Side-chain swaps in a minibinder for ribosomal protein L30

The starting design was a 79-residue helical minibinder whose second and third helices lay against the target, bacterial 50S ribosomal protein L30.

Target sequence: MSGVNKTNGGVIAHALQRLRNQYGFKGSDKEARRLLGICRKVAGNTDKILISSKSLKAHGISAEKLKKLGIPDGKLFAIISRGVVISVMEVAEFRKRNK

Starting design: SRRTRRFIDRALRRYLRELRRFLREGLRADIDDVLMLAYRTSKVLRRYGSAMSPERRRQYEALLDEIPAKIAALSAAQQ

Co-folded model of the target and the binder:
Amino acid sequence: MSGVNKTNGGVIAHALQRLRNQYGFKGSDKEARRLLGICRKVAGNTDKILISSKSLKAHGISAEKLKKLGIPDGKLFAIISRGVVISVMEVAEFRKRNK
Amino acid sequence: SRRTRRFIDRALRRYLRELRRFLREGLRADIDDVLMLAYRTSKVLRRYGSAMSPERRRQYEALLDEIPAKIAALSAAQQ
């Protein structure tokens, strides 16, 4: 996937910035990209996925791992367009913006 | 259904206009509002793309591919 993957590797900087700045992510940028990359993989061809241990357990992301990273289990969506993670937001924020 | 198709066409034309405006001008302050338009467009294309003309589908797909790249370029320019 040439243009999209070359530009941002499947996760744009804006999504990382939201995760870090608005939700208190406690890991490195590398860890954030890995987490969101897993979300993209698990989501397949869908438009969003809940960042939760239930969704991500098969890829080594436990509830304990999410807690250590500062991510509230099952409270955030990774928002996806054309196979790229473009944003991260709380379920309530997503609902408000998706009106 | 015919009613559903008309609603989809109207919504996509609005989304397309706003996405093109962002690509041209970058005037919206709230990036997440633009990204929600991209999300909605992507969702409609995935769910209903077989019901629209291939030409219009390709046009929307090209626009959607430009949005993350434009945002990345804007972020890089601020460095």

Every structure and outcome here was computed rather than measured.

Binder residues D30, D32 and D33 formed salt bridges with the target's R18 and R97. Along helix 2, the binder's L35, M36 and Y39 covered largely hydrophobic surface, and its R46 paired with target D47. From helix 3, the binder's E61, L64 and D65 met target R82. Each step swapped binder residues in the incumbent, the best design so far.

The first step was R40→Y. The arginine had hydrogen-bonded to target N98 and the backbone of target R97. Benchmarked against the incumbent, the variant ranked about equally for predicted binding, and R40 stayed. Tyrosine lost the backbone bond but kept a bond to N98 and leaned against it, apparently an even trade.

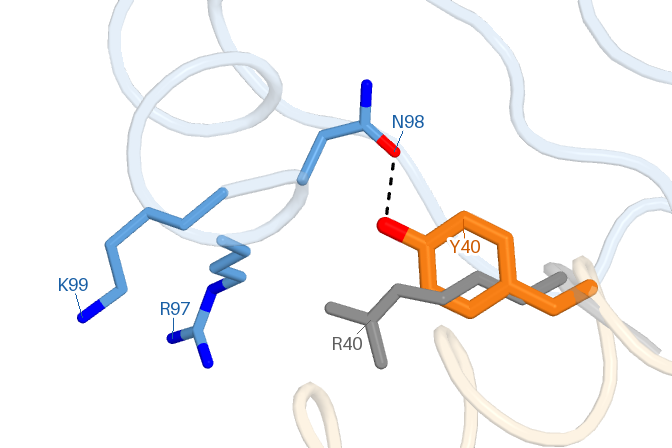
R40→Y beside target R97, N98 and K99, with the old side chain gray, the new one orange and target residues blue. Here and below, any dashes link polar atoms that lie close in one sampled model; the discussion ignores those that don't recur across predictions.

Next came L35→M + R46→V. The leucine had rested on target I12, H14 and I86, while the arginine engaged target N45 and D47. The pair was predicted to be highly detrimental to binding and was dropped. Methionine traded target I12 for S87, and valine made no lasting contact. Losing the salt bridge to D47 may have hurt, though neither swap was tested alone.

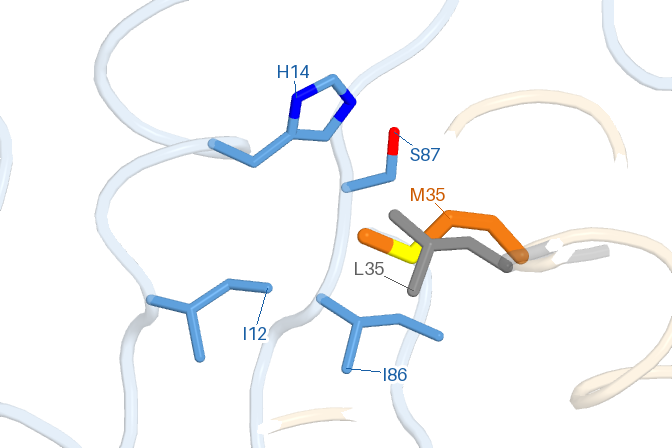
L35→M with target I12, H14, I86 and S87.

L35→K + A69→E changed the same leucine and an alanine with no regular target contact. With these, the binder was expected to bind far less avidly, so the incumbent stood. The complex could not be modelled reliably, leaving no contacts to interpret. A charge between target I12 and I86 would plausibly be costly, since burying it strips away its water.

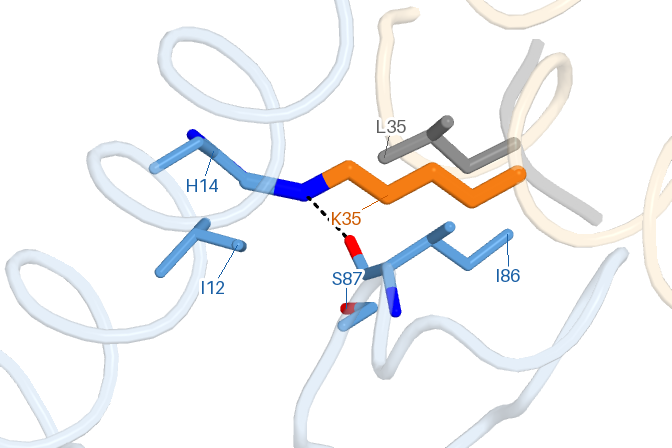
L35→K with target I12, H14, I86 and S87.

L35→A shortened that leucine, again beside target I12, H14 and I86. The computed consequence was a gain in binding, and this became the incumbent. Alanine touched only I86, but binder Y39 gained a hydrogen bond to target K48, and binder P68 reached target V84 and I86. Although some other contacts lapsed, the smaller side chain may have let the helices settle more comfortably.

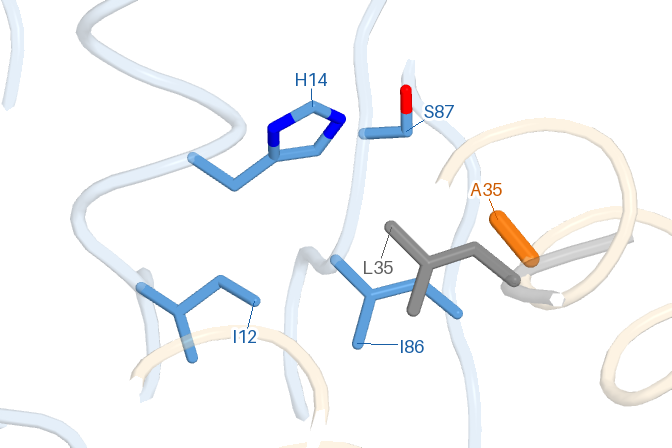
L35→A with target I12, H14, I86 and S87.

S42→Y replaced a serine that now only grazed target D47. This form was predicted to grip the target less tightly and was set aside. Tyrosine lay against D47 and bonded to the backbone of target N45, but binder Y39 lost its bond to target K48 and binder S75 left target H14. The ring probably made its contacts by displacing others.

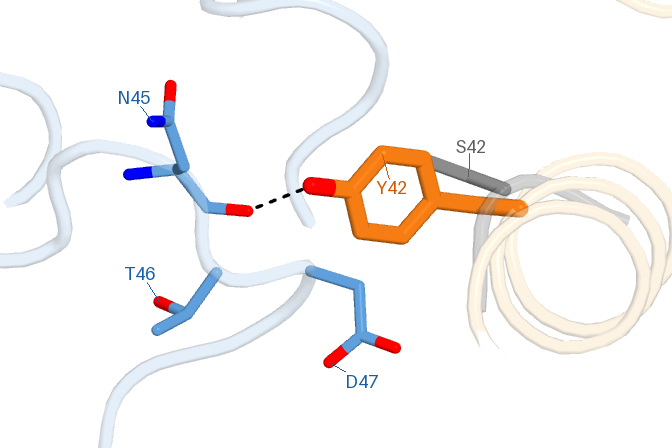
S42→Y with target N45, T46 and D47.

L19→F + G49→R altered positions in helices 1 and 2 that had no sustained contact with the target. With both applied, predicted binding went up, and both were carried forward. Neither new residue engaged the target, and binder P68 and S75 lost contacts, so the interface did not explain the result. Better core packing or a steadier helix without glycine is one possibility.

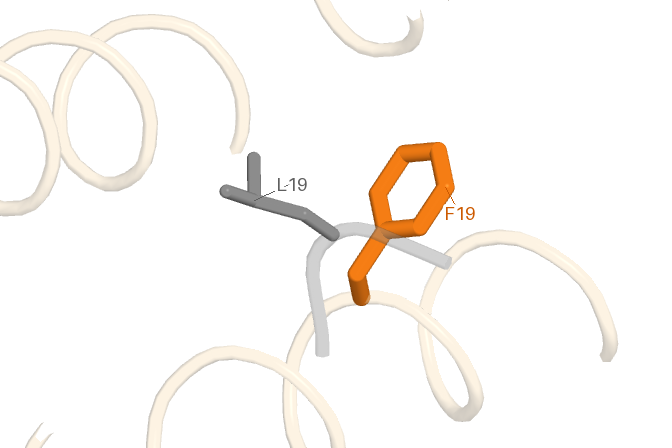
L19→F, with no target residue close enough to draw.

In Y39→R + I71→M, the tyrosine had lain across target D47, K48 and F94, and the isoleucine against target I86. The variant ranked below the incumbent for predicted binding and was discarded. Arginine formed a salt bridge with D47 but put a positive charge near K48, while methionine added contact with target I12. An uncharged ring may better suit this mix of opposite charges and aromatic surface.

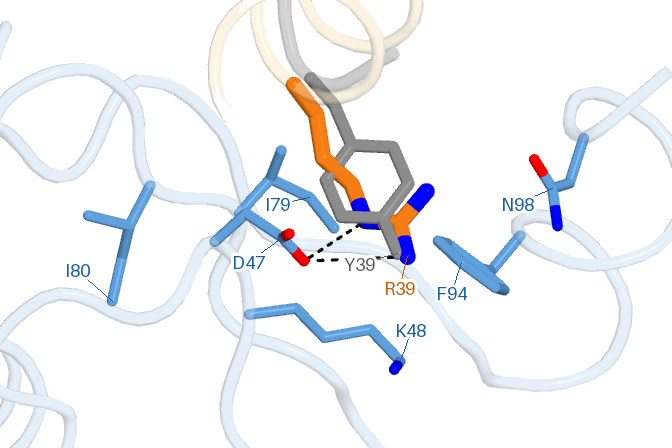
Y39→R with target D47, K48, I79 and F94.

A35→M + L64→W changed the binder's contacts with target I86 and R82, respectively. The pair was judged likely to be very harmful to binding and was not kept. Methionine reached target H14 as well as I86, and tryptophan stayed on R82, but binder I71 left I86 and binder S42 lost a hydrogen bond to target D47. Bulk at either position may have pushed the partners out of register.

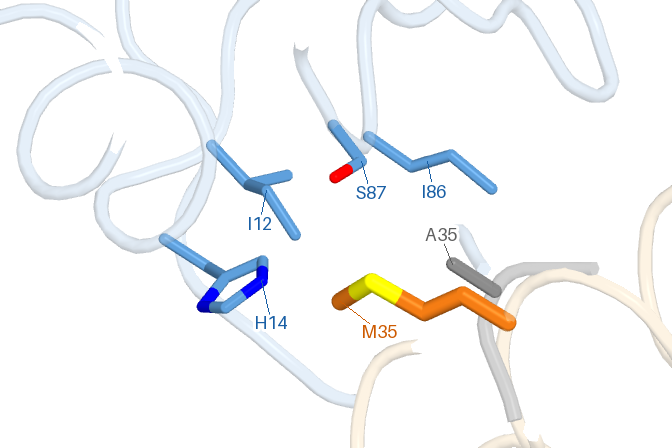
A35→M with target I12, H14, I86 and S87.

The next step was A38→F + R46→F. The alanine had skimmed target S81 and I86, and the arginine had met target N45 and D47. The binder was expected to bind less avidly, leaving the incumbent in place. F38 lay against target S81 and R82, but F46 found no stable partner. As with valine at 46, the missing salt bridge was a plausible but unisolated cause.

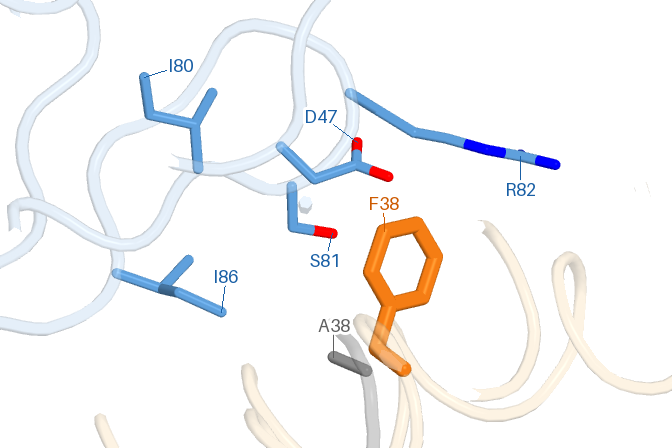
A38→F with target D47, S81, R82 and I86.

E66→A removed a helix 3 charge that had no persistent target contact. It made essentially no difference to computed binding, and E66 remained. Alanine also stayed clear of the target, which probably explains the tie, though binder R46 picked up target T46.

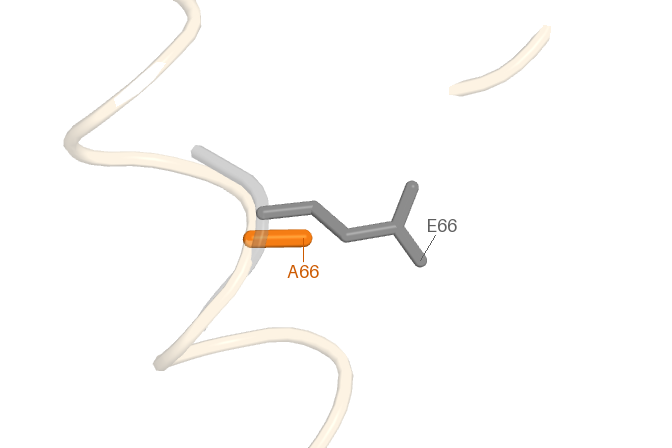
E66→A, with no target residue near enough to show.

E61→R + P68→L replaced a glutamate that by now only brushed target R82 and a proline that brushed target M1. This form was predicted to grip more tightly and became the incumbent. Leucine nestled among target V4, S81, R82 and I86, and binder S75 and Q78 gained hydrogen bonds to target H14. R61 sat near the like-charged R82, so leucine seemed the likelier contributor, filling a partly hydrophobic patch and perhaps regularizing helix 3.

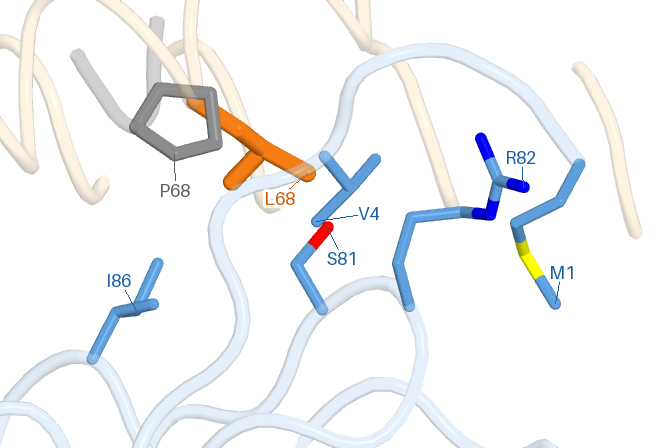
P68→L with target M1, V4, S81, R82 and I86.

In A38→L + S42→N, the alanine had lightly touched target S81 and I86, and the serine had hydrogen-bonded to target D47. Predicted binding went down, and the pair was dropped. L38 pressed against S81 and I86 and N42 kept the bond, but binder L68 lost S81 and binder I71 lost I86. The larger residues may have crowded helix 3 away.

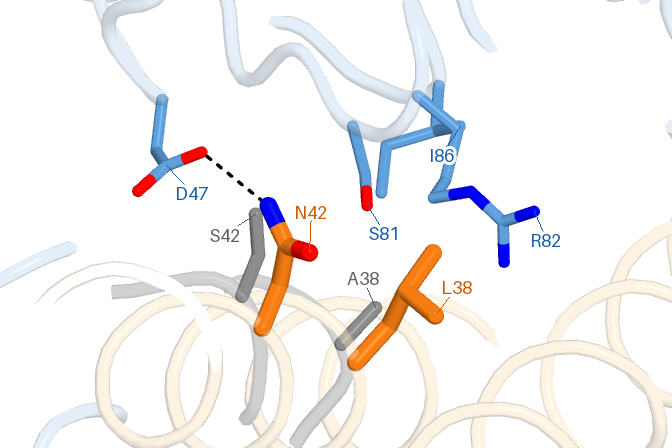
A38→L + S42→N with target D47, S81, R82 and I86.

K43→R exchanged a lysine at the fringe of target D47. Set against the incumbent, it ranked about level for predicted binding, so K43 stayed. Arginine kept the charge and the same glancing contact, which likely left little to distinguish them.

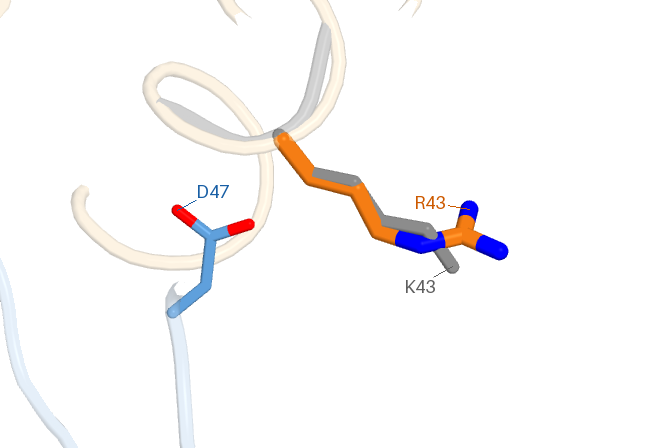
K43→R with target D47.

R61→E restored the original glutamate in place of the arginine near target R82. The swap was predicted to be roughly neutral for binding, and R61 was retained. Glutamate made a salt bridge and a backbone hydrogen bond with R82, while binder S42 switched its bond from target D47 to S81. Charge at 61 evidently mattered little, which pointed to P68→L as the source of the earlier gain.

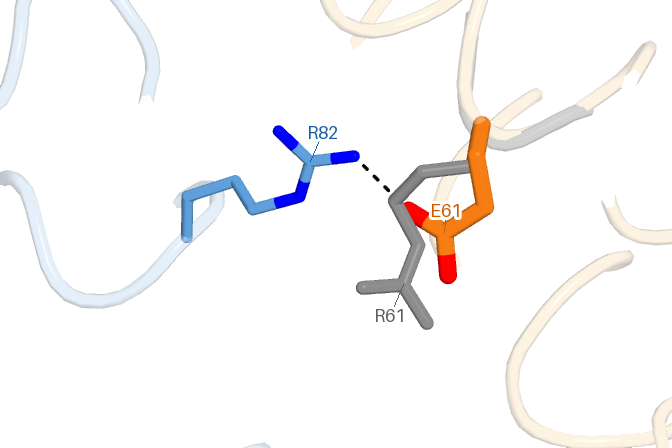
R61→E with target R82.

M36→R replaced a methionine lying among target M89, F94, R97 and N98. With it, the binder was expected to bind much less avidly, and M36 was kept. Arginine held only F94, binder D30 lost its salt bridge to R97, and binder D32 slipped away from target H14 and R97. A positive charge probably suited neither the greasy pocket nor its arginine rim.

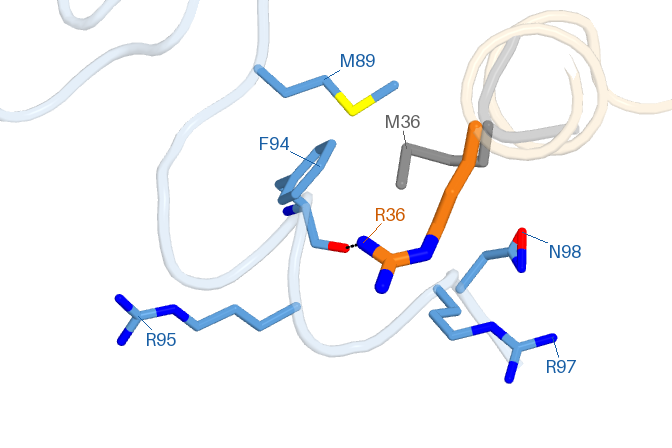
M36→R with target M89, F94, R97 and N98.

S42→K + L68→Y changed the serine bonded to target D47 and the leucine among target V4, S81, R82 and I86. The computed result was a large loss of binding, so neither was adopted. Lysine formed a salt bridge with D47, but tyrosine lost V4 and I86, and binder L64 left R82. Poorer hydrophobic fit at 68, crowding at 42, or both could have been responsible.

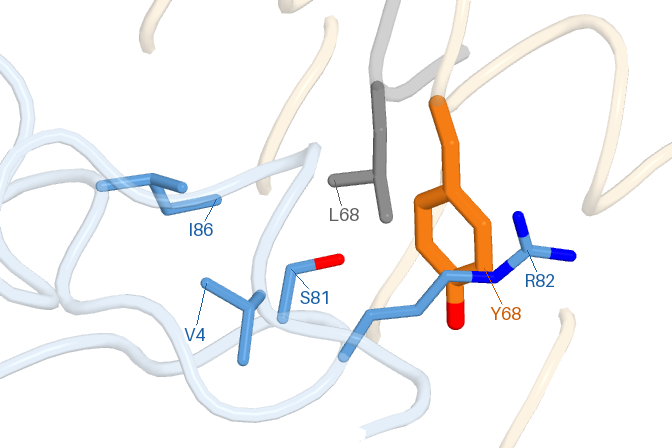
L68→Y with target V4, S81, R82 and I86.

D32→Y replaced an aspartate that hydrogen-bonded to target H14 and S87, paired with target R18 and touched target M89 and R97. This form was predicted to grip far less tightly and was rejected. Tyrosine bonded to R18 and lay against R97, but the salt bridge and the bonds to H14 and S87 disappeared, as did contacts made by binder A35, Y39 and S42. A compact acid seemed to fit this basic site much better than a bulky neutral ring.

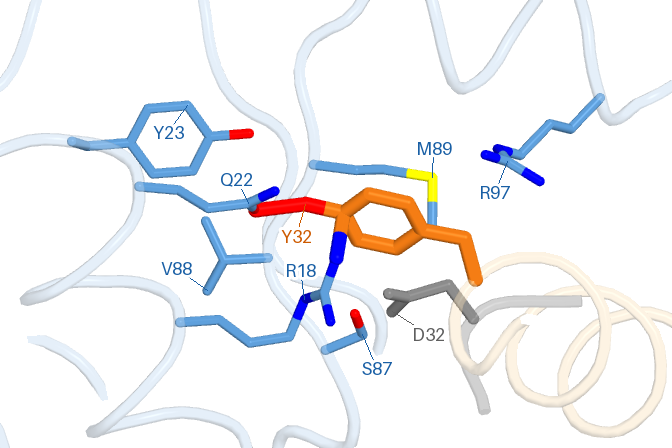
D32→Y with target R18, S87, M89 and R97.

The best design overall carried L19→F + L35→A + G49→R + E61→R + P68→L. It ranked far above the start for predicted binding, with a confidently modelled interface.

Final design: SRRTRRFIDRALRRYLREFRRFLREGLRADIDDVAMLAYRTSKVLRRYRSAMSPERRRQYRALLDEILAKIAALSAAQQ

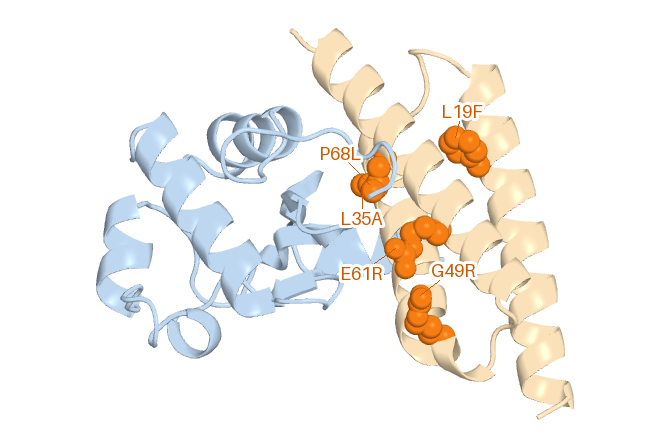
The final complex, with the target pale blue, the binder pale orange and side chains that differ from the start as orange spheres.

For this target, the predictions favor a small acid at binder position 32, facing target H14, R18 and S87, and a flexible hydrophobic side chain at 36, against target M89 and F94. They favor alanine at 35 beside target I86, and leucine at 68 between target V4 and I86. With less certainty, because the evidence came mostly from paired swaps, they favor tyrosine at 39, arginine at 46 facing target D47, and small residues at 38 and 42. F19 and R49 helped as a pair without touching the target, while 40, 43, 61 and 66 tolerated the swaps tried. The predictions argue against bulk at 32, 35, 38 and 42 and positive charge at 35 or 36, and they warn that a new contact or salt bridge can cost more than it brings if it unseats its neighbors.